Scientist: The target is a bacterial ankyrin repeat domain-containing protein, with this sequence: MVNREWLDATAAGDTTRVRALLDAGTNIDALDKHGQTALMNAARRGDAELVRLLVDRGANLDHTAKYRLTALMLAVINDRADVVRILVAAGADREMKGSKGHFARTPLQYAEEHGRAHLADILRSGT

The starting minibinder is: SEEWEEFEEDVISELRDYYDNGEPITDEDREYYKDLILNGHPLPLTDAEAFELLRKMIEKAKQ

Computed backbone of the complex, before any changes:
């Protein structure tokens, strides 16, 4: 079910190994135990280099996990401005709301409510 | 706040399902829930603070 090499390489941010695994046919959107893609996990931790690689290789930008969280929302919550720029420029859905609690916001609403004007500027501009 | 309380109750319910189903909570599960708590908390937390909240939620899930 889960490719251990893929999970290890993406968790380590090892773009050389990730590239090799993708070239060998690994499913770029493979889910971990909790239903999250490598793009989501990279976005959460702010690994912009890996996010760029995954986006360039056609990762699903809008996969949702628990609470309908997306990679973009995880990047916004964790204040990962470089990742937010990459995902917005790539066309990630900016209107999706999480389903529970203070996640029940769009990325822009979350950024505005938490005083992150720098992220809000990126989210408004679209590019 | 009400939003935090709803989130907290949801996490506790999920943790309770582990016990109801006889499934172990692994170290990988603990990292996942720690990050979820960190992301869901209204104020910034350290990893240690998030793990302490998780410990308390696990204790409540056993009850």
């Amino acid at each position: 079910m889960v490719n251990r090499e893929w999970l290890d390489a993406t968790a380590a941010g090892d773009t050389t190994r990730v590239r090799a695994l993708l070239d060998a046919g690994t499913n770029i959107d493979a889910l971990d135990k909790h239903g999250q893609t490598a793009l989501m996990n990279a976005a959460r931790r702010g690994d912009a280099e890996l996010v760029r690689l995954l986006v360039d290789r056609g990762a699903n930008l809008d996969h949702t996990a628990k609470y309908r969280l997306t990679a973009l929302m995880l990047a916004v919550i964790n204040d990962r401005a470089d990742v937010v720029r990459i995902l917005v420029a790539a066309g990630a859905d900016r209107e999706m709301k999480g389903s529970k609690g203070h996640f029940a916001r769009t990325p822009l609403q979350y950024a505005e409510e938490h005083g992150r004007a720098h992220l809000a500027d990126i989210l408004r501009s679209g590019t | 706040s009400e939003e935090w309380e709803e989130f907290e109750e949801d996490v506790i319910s999920e943790l309770r399902d582990y016990y109801d189903n006889g499934e172990p909570i692994t170290d990988e599960d603990r990292e996942y829930y720690k990050d979820l708590i960190l992301n869901g908390h209204p104020l910034p937390l350290t990893d240690a603070e998030a793990f302490e909240l998780l410990r308390k939620m696990i204790e409540k899930a056993k009850q």

Colleague: Every structure here is predicted, and every binding outcome is computed from it rather than measured.

Scientist: What happens in the first trial, D10E?

Colleague: Asp10, in the binder's first helix, hydrogen-bonds to target Tyr67 and rests against target Lys100. The change is predicted to improve binding, making this design the incumbent. Glu10 keeps the hydrogen bond and forms a salt bridge with target Lys66, probably thanks to its longer reach.

The pose also shifts. Binder Tyr32 now meets target Gln36, and binder Lys34 and Asp35 hydrogen-bond to target Asn78. Meanwhile, binder Glu3, Phe7 and Glu14 lose their packing against target Gly101, Phe103 and Lys66, respectively.

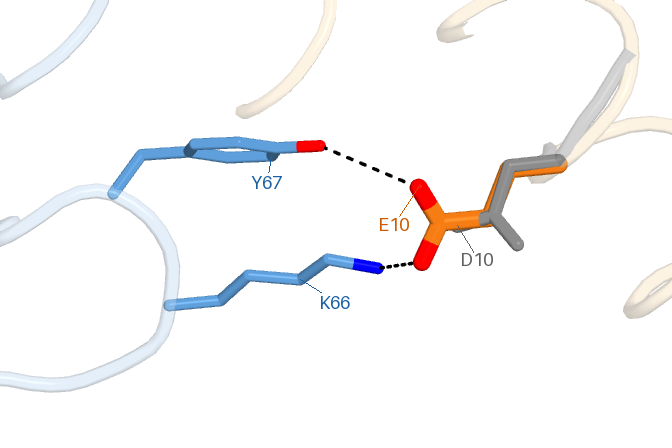
D10E with the old binder laid onto the new pose, showing the old side chain in gray, the new one in orange, and target Lys66 and Tyr67 in blue. In every panel, a dashed line is a polar contact in that particular model; the text follows the consensus of the predictions, so the two can differ.

Scientist: And adding I12V?

Colleague: Binder Ile12, in the same helix, has no persistent contact with the target. Predicted affinity increases, so the incumbent becomes D10E/I12V. Val12 makes no lasting contact either, and binder Leu36 stops packing against target Lys66. The contacts don't explain the gain.

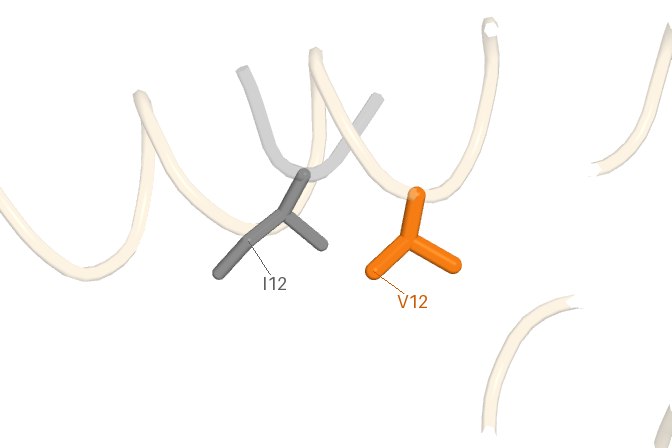
I12V, with no target residue near enough to draw.

Scientist: What does Y32L do?

Colleague: Tyr32, in the binder's second helix, lies against target loop residues His34 and Gln36. Predicted binding is far weaker than the incumbent's. No reliable pose emerges, so I can only infer that a purely aliphatic side chain is a poor partner for this polar patch.

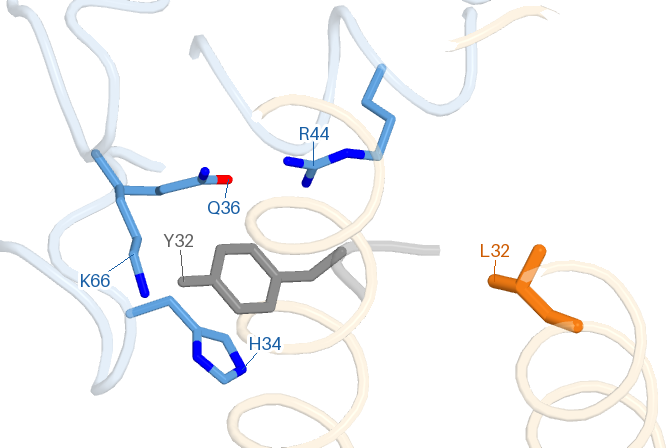
Y32L laid onto the earlier design's pose, with target His34, Gln36, Arg44 and Lys66.

Scientist: How about Y32R?

Colleague: This replaces the same ring beside target His34 and Gln36. The predicted effect is strongly negative, and again the binder cannot be placed with confidence. Arginine is polar, but its positive charge may be unwelcome near target Lys33, Arg44 and Lys66.

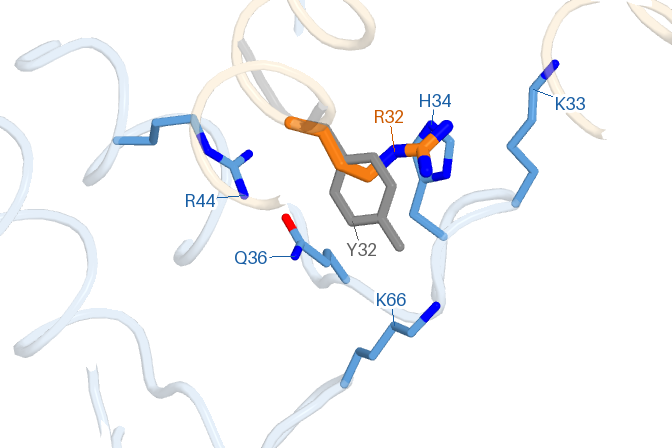
Y32R laid onto the earlier design's pose, with target Lys33, His34, Gln36, Arg44 and Lys66.

Scientist: Back in the first helix, what about F7L?

Colleague: Binder Phe7 only grazes target Tyr67 in the incumbent. The variant is far inferior by the score. Leu7 grazes the same residue, so the contacts don't account for the drop. The aromatic ring may fill space in a way leucine cannot.

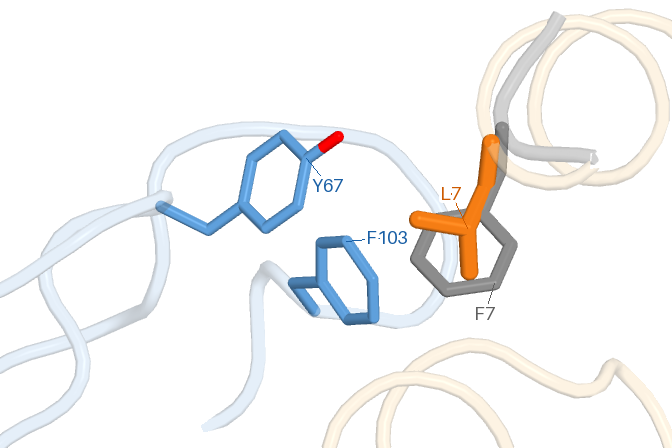
F7L with the old binder laid onto the new pose, beside target Tyr67 and Phe103.

Scientist: How does the pair Y32T/N39L fare?

Colleague: Binder Tyr32 sits against target His34 and Gln36, while binder Asn39, further along the second helix, brushes target Tyr67, His102 and Phe103. Predicted affinity is essentially unchanged, and the incumbent stays.

Thr32 still contacts target His34. Leu39 packs against target Met73 and Phe103 and makes a backbone hydrogen bond to target Arg105, and binder Glu3 picks up target Lys100. Threonine, uncharged and hydroxyl-bearing like tyrosine, may be tolerated, or Leu39 may offset its cost. This trial cannot separate the two.

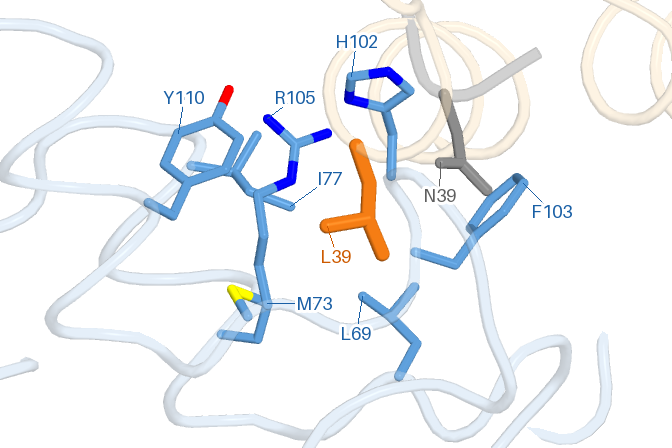
N39L with target Leu69, Met73, Ile77, His102, Phe103, Arg105 and Tyr110.

Scientist: And N39M alone?

Colleague: It replaces the binder asparagine that skims target Tyr67, His102 and Phe103. The predicted effect is about neutral, so the change is not kept. Met39 settles among target Leu69, Met73, Ile77, Phe103 and Tyr110, with a backbone hydrogen bond to target Arg105. This hydrophobic patch should suit methionine, but the cost of fixing a flexible side chain in place may cancel the added packing.

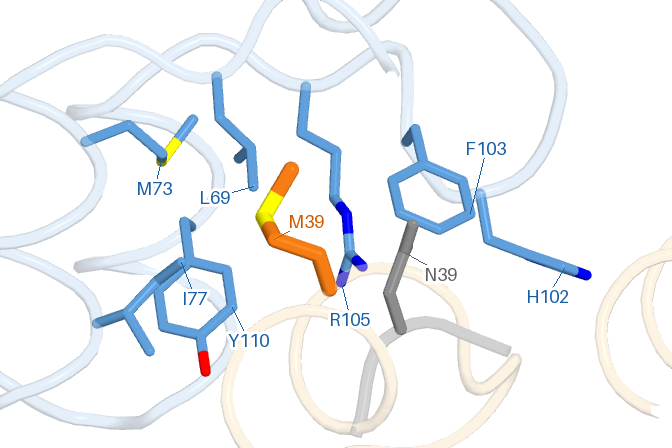
N39M with target Leu69, Met73, Ile77, His102, Phe103, Arg105 and Tyr110.

Scientist: What about its neighbor, with L38A?

Colleague: Binder Leu38 leans on Ile77 in a target helix. The change is predicted to impair binding greatly. Ala38 holds no steady contact, and the pose shifts: binder Tyr32 leaves target Gln36, and binder Lys34 and Asp35 lose their hydrogen bonds to target Asn78. New contacts from binder Glu10, Leu36 and Asn39 to target Lys100, Lys66 and Asn78, respectively, don't compensate. Leucine's hydrophobic bulk probably keeps the second helix aligned with its polar partners.

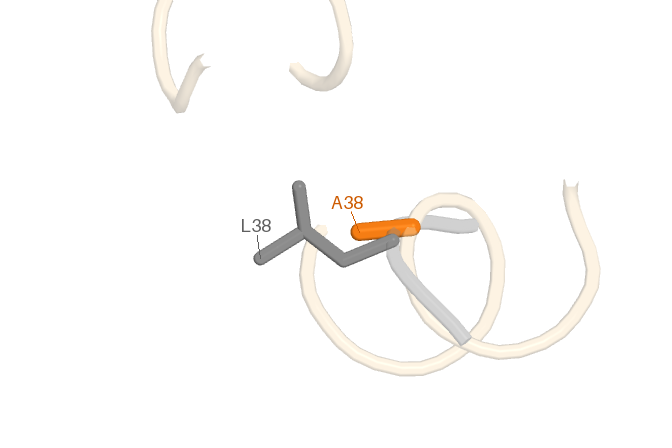
L38A with the old binder laid onto the new pose and no target residue near enough to draw.

Scientist: What comes of Y18H/E31P?

Colleague: Binder Tyr18 lightly touches target Lys33 and His34, and binder Glu31 just reaches target Arg44 and Asn78. Predicted affinity decreases sharply, and there is no dependable pose. Proline lacks the amide hydrogen needed for helical hydrogen bonding, so Pro31 may distort the binder's second helix, although neither change is tested alone.

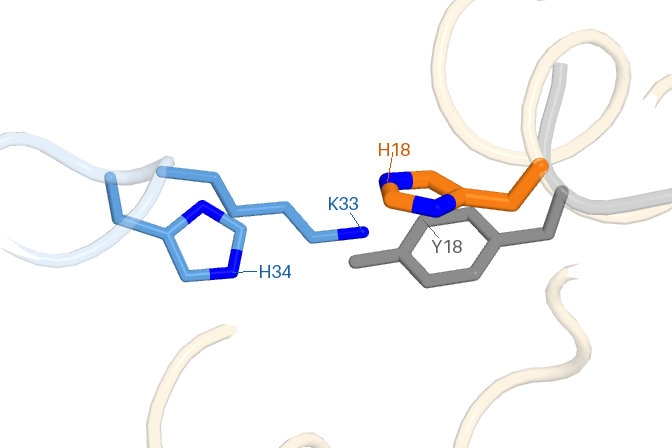
Y18H laid onto the earlier design's pose, with target Lys33 and His34.

Scientist: How does K34R compare with the incumbent?

Colleague: Binder Lys34 hydrogen-bonds to target Asn78. With arginine, predicted binding is much weaker. Arg34 retains that bond and binder Leu36 regains target Lys66, but binder Asp35 loses its own bond to target Asn78. The bulkier guanidinium group may disturb the shared arrangement even though the charge is conserved.

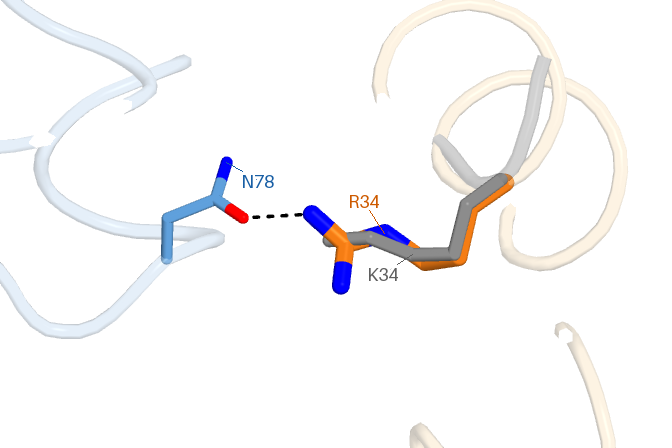
K34R with target Asn78.

Scientist: And D35P?

Colleague: Binder Asp35 forms a salt bridge with target Arg44 as well as the hydrogen bond to target Asn78. By the score, this variant is far inferior. Pro35 merely brushes target Arg44, Ile77 and Asn78, while binder Lys34 loses target Asn78 and binder Leu36 loses target Tyr67.

Elsewhere, binder Glu6 and Glu10 gain salt bridges to target Lys100, and binder Tyr18 hydrogen-bonds to target His34. Removing the carboxylate probably outweighs these gains, and proline may also strain the helix.

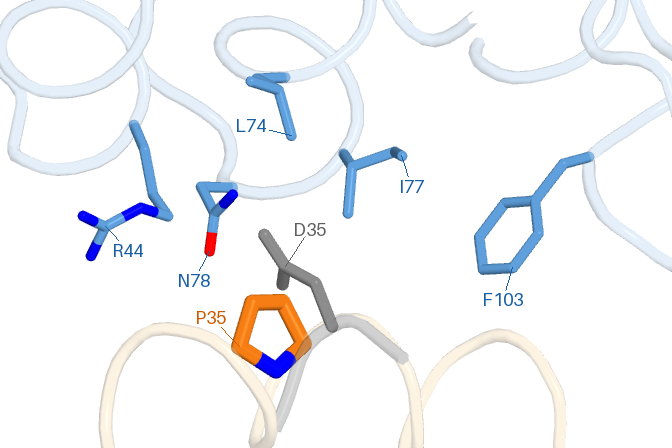
D35P with target Arg44, Leu74, Ile77, Asn78 and Phe103.

Scientist: What if the change is D35E?

Colleague: That lengthens the acidic side chain engaging target Arg44 and Asn78. The predicted effect is large and negative. The pose shifts, Glu35 makes only glancing contact with target Ile77 and Asn78, and binder Lys34 loses its bond to the latter. Taken with the proline trial, this suggests the site needs a carboxylate at aspartate's shorter reach.

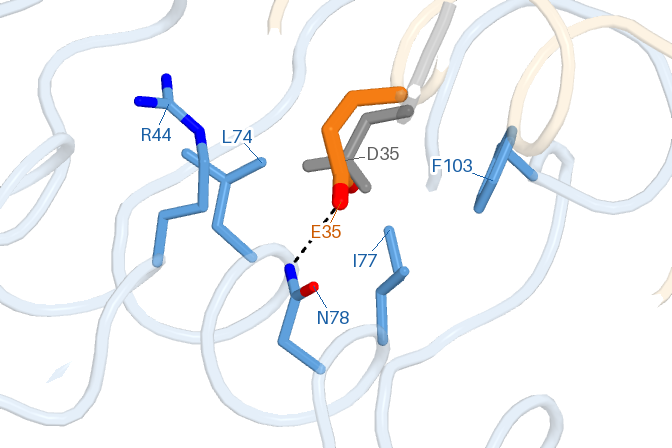
D35E with target Arg44, Leu74, Ile77, Asn78 and Phe103.

Scientist: What does Y32I give?

Colleague: It removes the binder ring that rests on target His34 and Gln36. Predicted affinity decreases steeply, with no trustworthy pose. Isoleucine is branched like threonine but has no hydroxyl. A preference for an uncharged side chain with a polar group would fit every variant here, bearing in mind that threonine appears only alongside N39L.

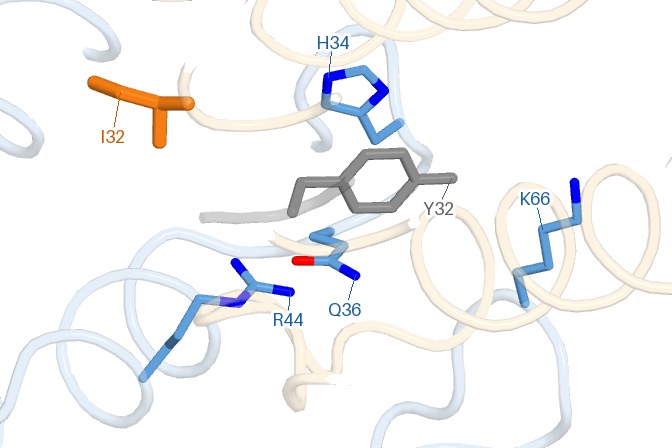
Y32I laid onto the earlier design's pose, with target His34, Gln36, Arg44 and Lys66.

Scientist: And Y18S?

Colleague: Binder Tyr18 has only faint contact with target Lys33 and His34. The variant is about level by the score, so the incumbent stands. Ser18 still grazes target Lys33, and binder Leu36 regains target Lys66. This ring seems dispensable, which points toward proline as the problem in Y18H/E31P without clearing histidine.

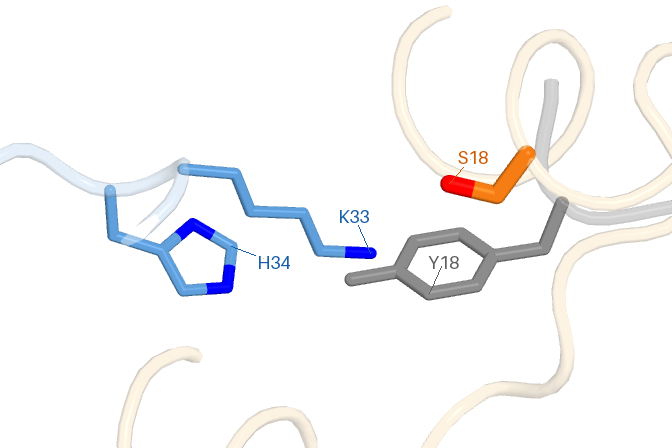
Y18S with target Lys33 and His34.

Scientist: What happens with E28D/N39E?

Colleague: Binder Glu28, in the second helix, has no sustained target contact, and binder Asn39 skims target Tyr67, His102 and Phe103. The pair is predicted to impair binding and is dropped. Asp28 remains uninvolved, while Glu39 lies against target Leu69 and Ile77, with a backbone hydrogen bond to target Arg105. Placing a charge on that hydrophobic patch is a plausible cost, but aspartate's lower helix propensity could also contribute.

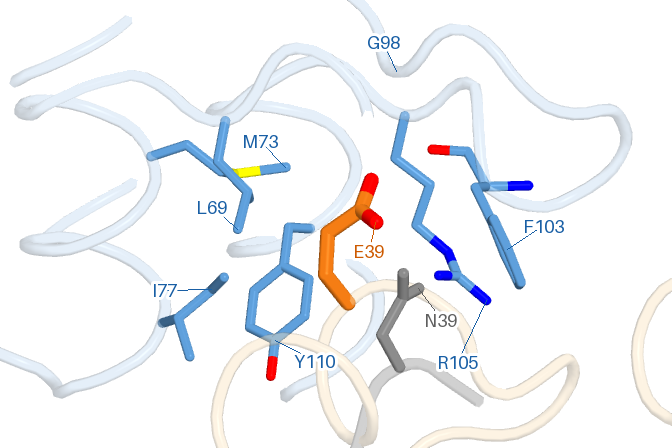
N39E with target Leu69, Met73, Ile77, Gly98, Phe103, Arg105 and Tyr110.

Scientist: And N39L/G40N?

Colleague: Binder Asn39 has those same light contacts, and neighboring Gly40 has no regular partner on the target. Predicted binding is stronger, and this design becomes the incumbent.

Leu39 nestles against target Leu69, Met73, Ile77, Gly98 and Ser99, with the backbone hydrogen bond to target Arg105. Asn40 packs against target Tyr67 and hydrogen-bonds to target Ser99. Leucine probably covers the hydrophobic patch while asparagine secures the adjacent loops, but neither can take the credit alone. The bond to target Arg105 is evidently not sufficient, since it appears with every replacement at binder position 39.

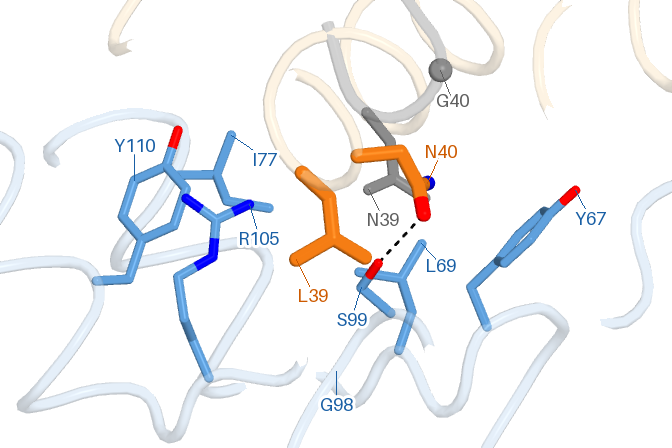
N39L/G40N with target Tyr67, Leu69, Ile77, Gly98, Ser99, Arg105 and Tyr110.

Scientist: Which design is best overall?

Colleague: The one carrying D10E/I12V/N39L/G40N. It is far superior to the start by the score, and its interface is predicted with confidence. Its sequence is: SEEWEEFEEEVVSELRDYYDNGEPITDEDREYYKDLILLNHPLPLTDAEAFELLRKMIEKAKQ

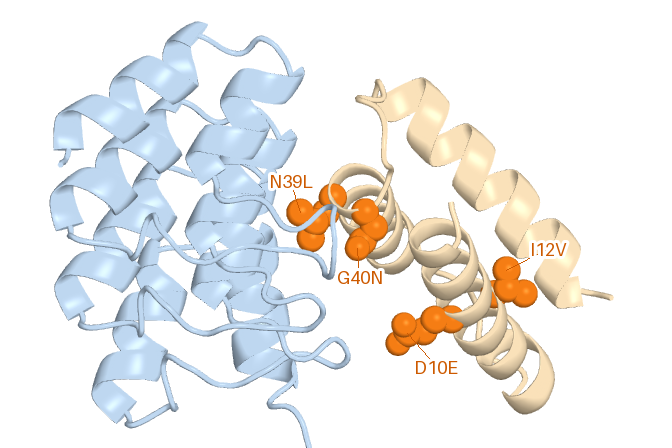
The whole final complex, with the target in pale blue, the binder in pale orange, and side chains that differ from the start as orange spheres.

Scientist: So what does this target want from a binder?

Colleague: The predictions favor acidic side chains facing its basic ones: binder Glu10 and Glu14 at target Lys66, binder Asp29 at target Lys33, and binder Asp35 at target Arg44. Length matters, with glutamate preferred at position 10 and aspartate at 35, where it shares target Asn78 with binder Lys34.

They also favor aromatic rings, with binder Phe7 on target Tyr67 and binder Tyr32 on target His34 and Gln36. Binder Leu38 and Leu39 cover the hydrophobic surface around target Ile77, the latter paired with binder Asn40 reaching target Ser99. Valine is preferred at binder position 12 for unclear reasons, and position 18 tolerates serine.

In the binder, the predictions argue against leucine at 7, aliphatic residues or arginine at 32, arginine at 34, and shrinking 38. Proline in the second helix and a negative charge at 39 also look unfavorable, though that evidence rests largely on paired changes.